# Shaping a minibinder against a PaaI family thioesterase

An exposed methionine, lying on a beta sheet among polar and charged side chains, marked the binding site on this PaaI family thioesterase from Alphaproteobacteria.

Target sequence: MTQIQTEPQANNSAAAAQNPAAGARVATTELIREVVKTSPFTEWTGCEVIRCEAGVAELQMPYRKDLTQHHGFIHGGVIGFLSDNVSAWAAASVVGDVVTADYSVKLLSPGIGEAFYARGEVVKANKRLVAVESRVYAINEGKRKLVAMGTATILPV

Starting binder: NDSPFLSAAERREMEANLYESAFREMAESGGTREELELIADLYRQAAPDEQEKADELMREFEQQ

Co-folded model of the target and the binder:
Amino acid sequence: MTQIQTEPQANNSAAAAQNPAAGARVATTELIREVVKTSPFTEWTGCEVIRCEAGVAELQMPYRKDLTQHHGFIHGGVIGFLSDNVSAWAAASVVGDVVTADYSVKLLSPGIGEAFYARGEVVKANKRLVAVESRVYAINEGKRKLVAMGTATILPV
Amino acid sequence: NDSPFLSAAERREMEANLYESAFREMAESGGTREELELIADLYRQAAPDEQEKADELMREFEQQ
């Protein structure tokens, strides 16, 4: 279950009391970059946040042999992790703190590439639920090829 | 209100649109017949009432 904390940590109670919306912030590119620094698995994969705003999230991840399955392709579980992350990040950019309720990923092509790009986009949101779509691409010589797509249900918290 | 956030029909339509878009993108980027048929099958599962659309997508690809 992916969980995104978008509220700033209150390390000065006087400052927190003077900003009544301090705990109701939506995710931004800079916030998610900070979250990644405290997310050991995400950081280990080498994911870099490209963008997170207005219901869209994008990342890239370089190829590494440590991420591969038996045949040298990026492990399908890692591809699914990219889909889940961009889905949760995209949702958080609209509604703030979230947890993933479910996600489904369809693996369309082997994960063969020099790098991988993923994009998540909110389809619909209300106060109870966020529906997100995602796509994952392999990048070779500056060209991308779709290798997976996903859907997710994300819950505001 | 206790109405579903997305009705079953709305969810199927959302997924069908995703799969159609993915099909066209894969075809334009040099996807193999096997990759495109997989996406077409996902479309058929998402939109069982619109089987002809998946067949049409495959025919368009095969005529190139």
């Amino acid at each position: 279950m992916t969980q995104i904390q978008t509220e700033p940590q209150a390390n000065n109670s006087a400052a927190a009391a003077q900003n009544p919306a301090a705990g109701a912030r939506v995710a931004t590119t800079e916030l998610i970059r900070e979250v990644v620094k405290t997310s050991p698995f995400t950081e280990w994969t080498g994911c870099e946040v490209i963008r997170c705003e207005a219901g869209v999230a994008e990342l890239q991840m370089p190829y590494r042999k440590d991420l591969t399955q038996h045949h040298g392709f990026i492990h399908g579980g890692v591809i699914g992790f990219l889909s889940d992350n961009v889905s949760a990040w995209a949702a958080a950019s609209v509604v703030g703190d979230v947890v993933t309720a479910d996600y489904s990923v369809k693996l369309l092509s082997p994960g063969i590439g020099e790098a991988f790009y993923a994009r998540g986009e909110v389809v619909k949101a209300n106060k109870r639920l966020v529906a997100v779509e995602s796509r994952v691409y392999a990048i070779n010589e500056g060209k991308r090829k779709l290798v997976a797509m996903g859907t997710a249900t994300i819950l505001p918290v | 209100n206790d109405s579903p956030f997305l009705s079953a029909a709305e969810r199927r339509e959302m997924e069908a649109n995703l799969y159609e878009s993915a099909f066209r993108e894969m075809a334009e980027s040099g996807g193999t017949r096997e990759e495109l048929e997989l996406i077409a099958d996902l479309y058929r599962q998402a939109a069982p009432d619109e089987q002809e659309k998946a067949d049409e997508l495959m025919r368009e690809f095969e005529q190139q």

That methionine, target M149, sat under the binder's first helix. The second helix covered target L108, and the N-terminal loop reached target L129. All structures and outcomes here were predicted by computation, and none was checked in the lab. Each round altered the template, meaning the best design so far.

## 1. M26->L

Making M26->L, late in the first helix, was computed to be favorable. Methionine had touched target L108, K145 and L146, whereas leucine initially kept just K145. The distant binder loop also shifted, bringing F5 onto target A101 and L6 onto target L129 and A131. The local contacts did not explain the gain, but L26 entered the template.

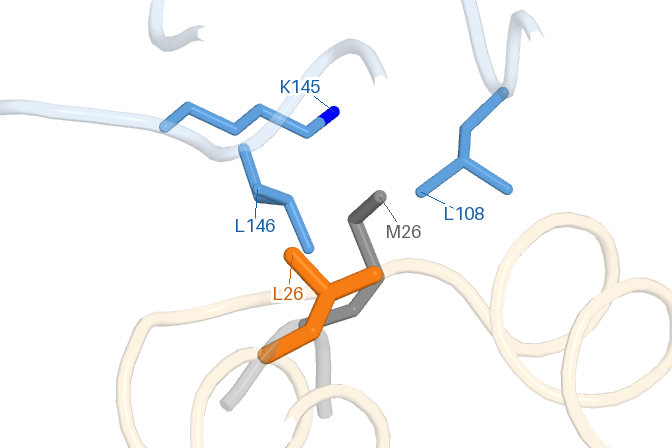
M26->L beside target L108, K145 and L146, with the old side chain gray, the new one orange and target residues blue. Throughout, dashed lines are the polar contacts of just the one model drawn; only those that persist from model to model count as bonds in the text.

## 2. L6->F and R11->Y

Together, L6->F and R11->Y were predicted to be harmless but no improvement, so the template stayed. The larger loop residue added contact with target K124, A125 and N126. Tyrosine, however, gave up arginine's salt bridge to target D102 and hydrogen bond to T153. Gains and losses may have cancelled.

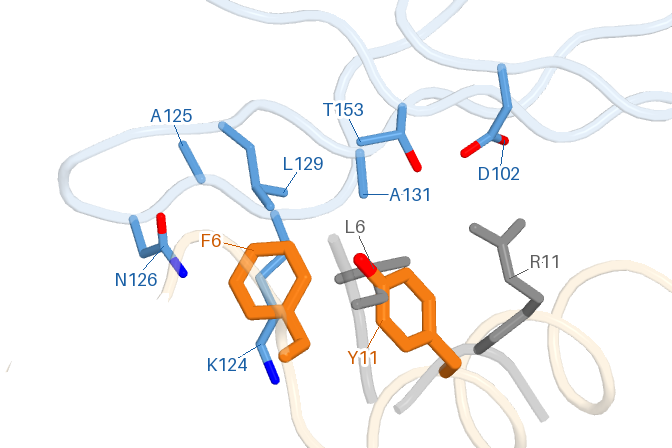
L6->F and R11->Y with target D102, K124, L129 and T153.

## 3. M14->S, L18->F and L38->P

The predicted effect of M14->S, L18->F and L38->P was strongly negative, leaving no reliable binding arrangement. M14 had covered target V123, A131 and T151, L18 had met target E133 and R135, and L38 had touched target L108. Serine probably left a hydrophobic patch bare, while proline may have disrupted the second helix.

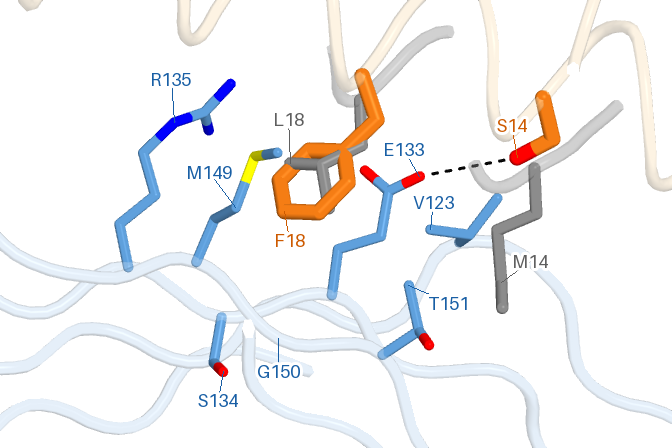
L18->F and M14->S near target V123, E133, R135 and T151.

## 4. S21->Q and A22->E

S21->Q with A22->E was predicted to destabilize the complex severely, and the binder could not be placed with confidence. S21 had hydrogen-bonded to target R135, and A22 had rested on target M149. Longer side chains may not have fitted, particularly a carboxylate facing nonpolar methionine.

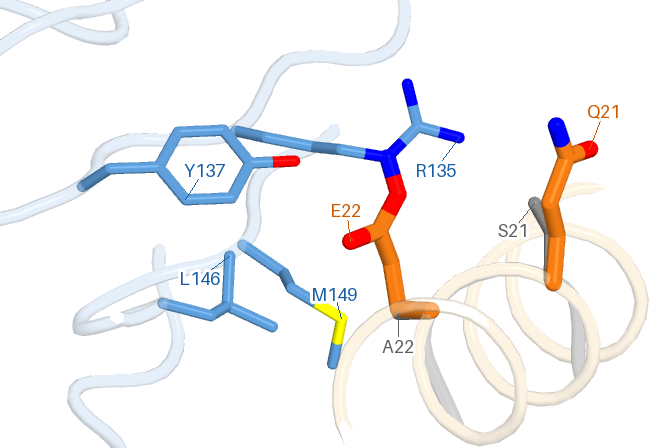
A22->E and S21->Q near target R135, Y137 and M149.

## 5. E10->T, E15->K and L18->F

Combining E10->T, E15->K and L18->F was computed to be highly unfavorable. No dependable pose emerged. Threonine could not reproduce E10's salt bridge to target K124, whereas E15 had only grazed target T151. Phenylalanine may have crowded target E133 and R135, though it was never tried alone.

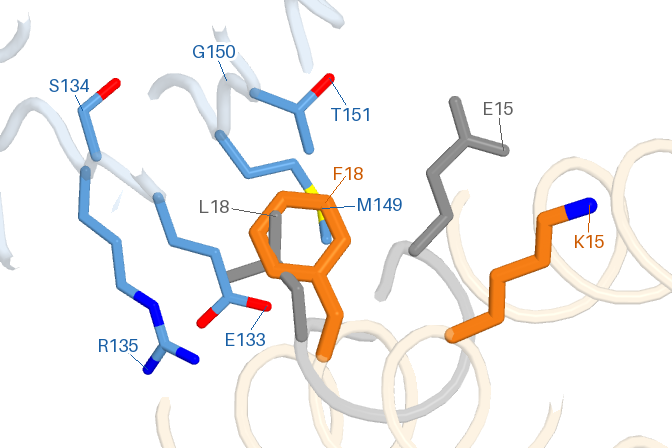
L18->F and E15->K beside target E133, R135 and T151.

## 6. L6->M, R11->K and A22->I

With L6->M, R11->K and A22->I, the modelled interface deteriorated sharply and its geometry became uncertain. L6 had lain against target L129 and A131, and R11 had linked target D102 and T153. As in round 4, excess bulk at position 22, over target M149, was a plausible cause.

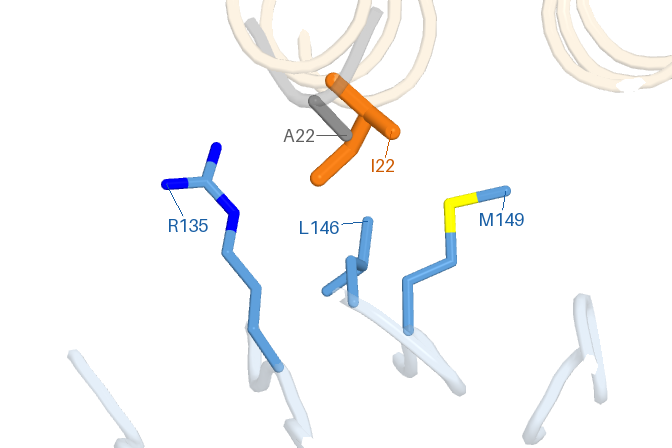
A22->I among target R135, L146 and M149.

## 7. A22->S and S29->N

A22->S and S29->N were predicted to be helpful, and both joined the template. Serine stayed on target M149 while adding a hydrogen bond to R135, which lost its salt bridge to binder E25. In the following loop, N29 brushed target K145, and the G30 backbone hydrogen-bonded to that lysine. Either new bond could have contributed.

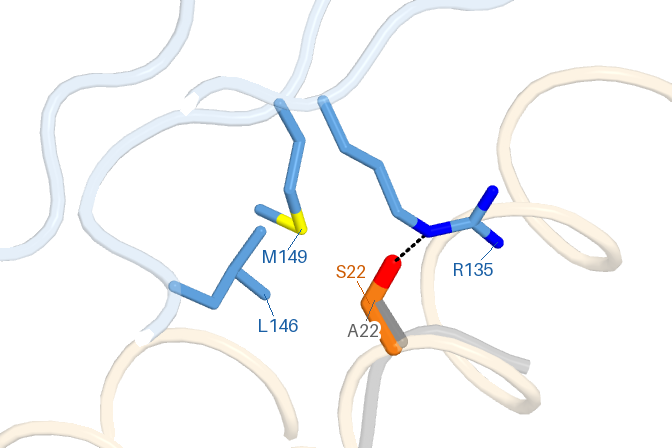
A22->S among target R135, L146 and M149.

## 8. M14->T and G30->Y

For M14->T plus G30->Y, the predicted effect was negative. Y30 preserved the backbone bond and leaned on target K143 and K145, but T14 scarcely reached target V123 and T151 and lost A131. A short, branched residue seemed a poor substitute for methionine's flexible reach.

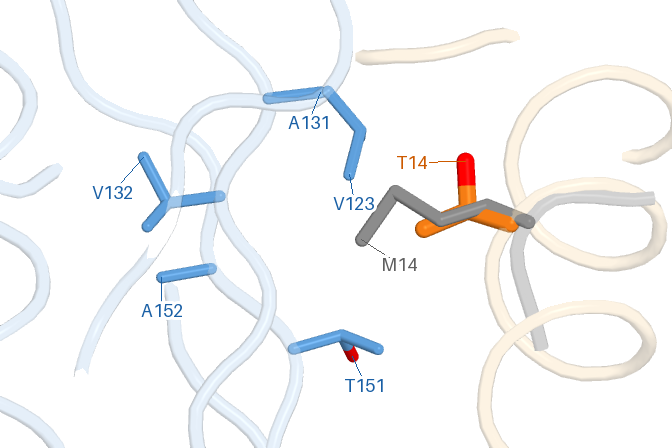
M14->T facing target V123, A131 and T151.

## 9. P4->S, S22->A and N29->T

P4->S, S22->A and N29->T were predicted to be very harmful. Position 4 left target L155, alanine could not hydrogen-bond to target R135, and G30 lost its bond to target K145. Although E25 regained its salt bridge, undoing the bonds from round 7 may have cost more.

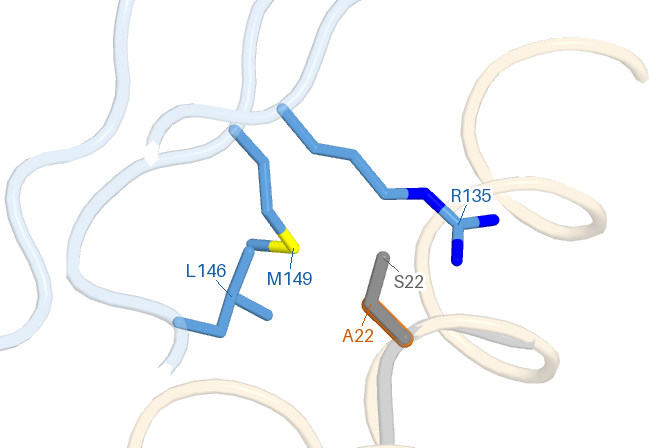
S22->A next to target R135, L146 and M149.

## 10. S3->Y, P4->S and F5->Y

The modelled interface improved with S3->Y, P4->S and F5->Y, giving a new template. Y3 traded a backbone hydrogen bond to target R128 for packing against target M1, A101 and L155, a nonpolar patch suited to a ring. Target R128 now touched S4, kept its backbone bond with position 5 and gained a salt bridge from E10. No single change could be credited.

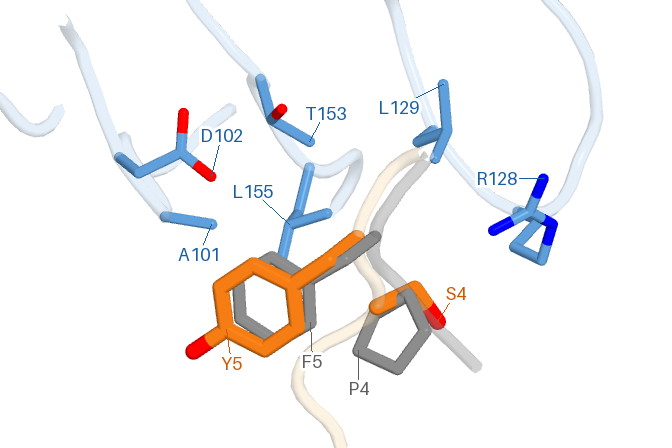
F5->Y and P4->S near target A101, R128 and L155.

## 11. S4->W, Y5->R and E15->N

Introducing S4->W, Y5->R and E15->N was computed to be unfavorable. Position 4 moved from target R128 to L155. R5 retained the backbone bond but lost contact with target A101, and its charge may have been unwelcome near target R128. N15, like the glutamate before it, only skimmed target T151.

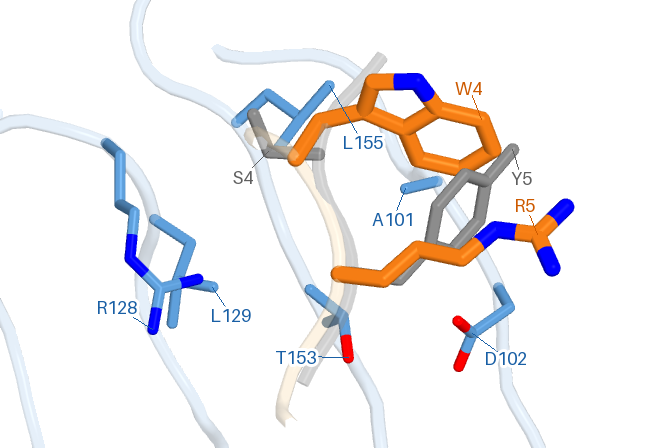
S4->W and Y5->R near target A101, R128 and L155.

## 12. M14->Q and G31->D

M14->Q and G31->D had a strongly negative predicted effect, with no trustworthy placement of the binder. Glutamine would have put a polar amide against target V123 and A131. G31 had hardly met target K145, but the loop between the helices may have needed its flexibility.

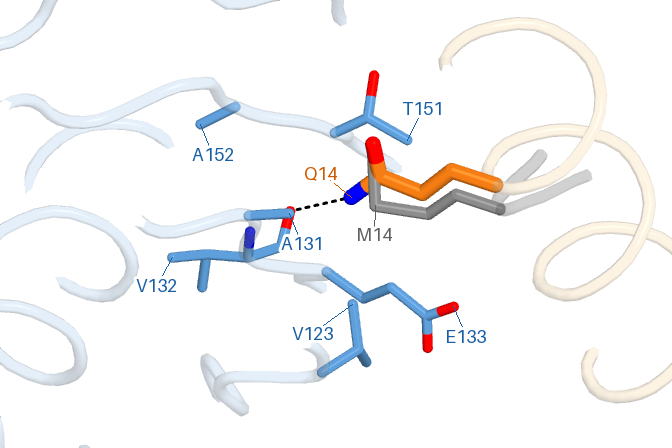
M14->Q facing target V123, A131 and T151.

## 13. Y3->S, S4->P and N29->S

The reversions Y3->S, S4->P and N29->S were predicted to destabilize the complex. S3 recovered its backbone bond to target R128, and P4 returned to target L155. However, Y3's packing disappeared, Y5 and E10 lost their bonds to target R128, and G30 released target K145. Keeping Y5 was apparently insufficient to hold the loop's arrangement.

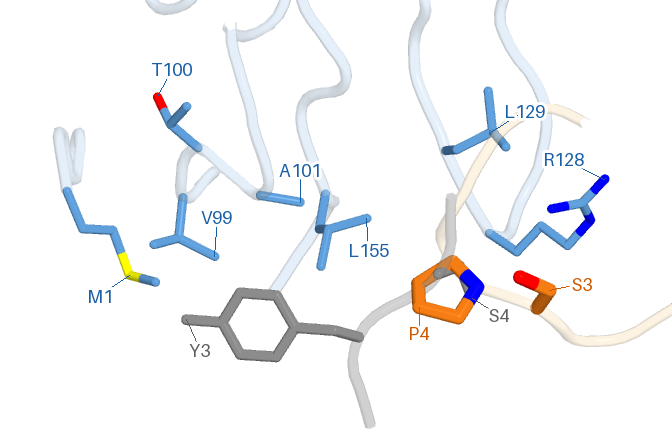
S4->P and Y3->S with target M1, A101, R128 and L155.

## 14. E10->D and E15->R

After E10->D and E15->R, the modelled interface deteriorated greatly. Aspartate kept the charge but lost the salt bridges to target K124 and R128, probably because it is one methylene shorter. R15 offered only glancing contact with target S104 and T151. The hydrogen bonds from Y5 to target R128 and from E35 to target S109 also vanished.

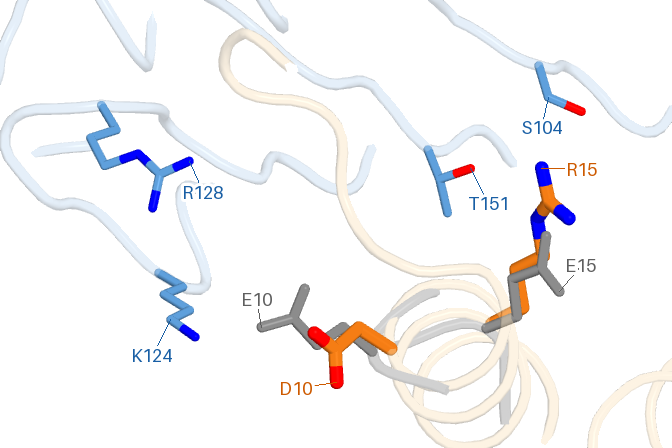
E10->D and E15->R with target S104, K124, R128 and T151.

## 15. E10->Q, E25->A and L26->P

E10->Q, E25->A and L26->P were computed to be very unfavorable, and no convincing complex formed. The changes removed the charge facing target K124 and R128 and the side chain bonded to target Y137. Proline, replacing a leucine that by now touched target K145 and L146, may also have distorted the first helix.

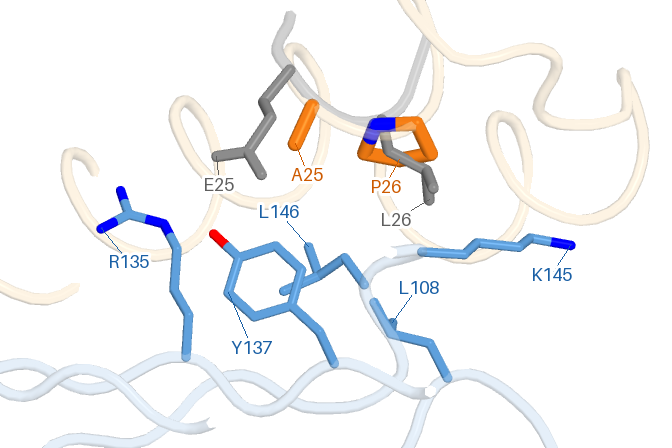
E25->A and L26->P, laid onto the template's pose, near target Y137, K145 and L146.

## 16. E25->N and L26->M

Pairing E25->N with L26->M was predicted to be severely harmful, leaving the binding mode unresolved. Methionine, beside target K145 and L146, reversed round 1. Since the starting design had accommodated it, suspicion also fell on asparagine, perhaps too short to reach target Y137 and less suited to a helix.

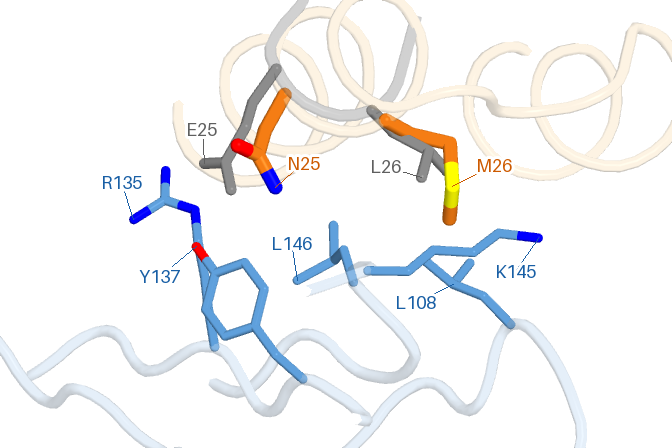
L26->M and E25->N, laid onto the template's pose, near target Y137, K145 and L146.

## 17. S4->Y and L26->W

S4->Y and L26->W were predicted to destabilize the complex greatly. W26 added target R144 to leucine's contacts, while Y4 left target R128 and merely brushed L129, T153 and L155. Y5 and E10 lost their bonds to target R128, as did G30 to target K145. The large rings may have displaced both loops.

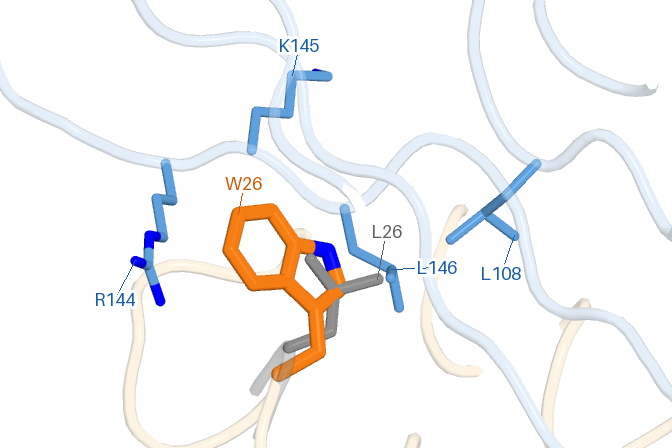
L26->W beside target L108, R144, K145 and L146.

## What this target wants

The best design came from round 10 and carried S3->Y, P4->S, F5->Y, A22->S, M26->L and S29->N. Its interface was confidently modelled and computed to be far more favorable than the starting one.

Final binder: NDYSYLSAAERREMEANLYESSFRELAENGGTREELELIADLYRQAAPDEQEKADELMREFEQQ

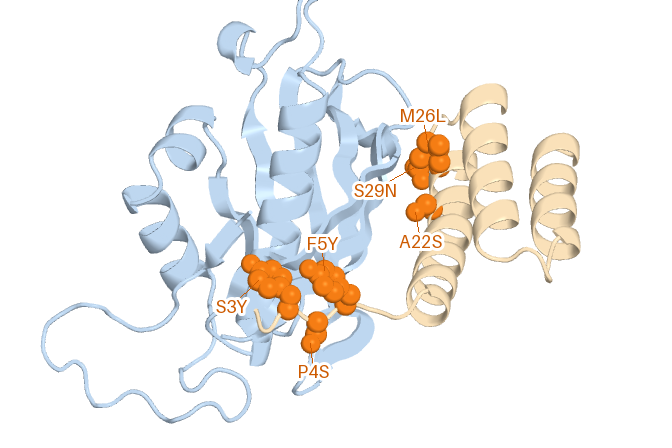
The final complex, with the target pale blue, the binder pale orange and side chains differing from the start as orange spheres.

The predictions favored hydrophobic coverage of the sheet: binder L6 on target L129, M14 on target V123 and A131, L18 and Y19 around target M149, and L38 and I39 on target L108. Aromatic residues at binder positions 3 and 5 suited the patch around target A101.

Around that core, they favored glutamate at position 10 for target K124 and R128, arginine at 11 for target D102, serines at 21 and 22 for target R135, and glutamates at 25 and 35 for target Y137 and K145, respectively. Leucine at 26 was the only preference isolated by a single change.

They disfavored combinations that enlarged position 22 beyond serine, made 14 polar, shortened or neutralized 10 or 25, put proline in a helix, or placed large rings at 4 or 26.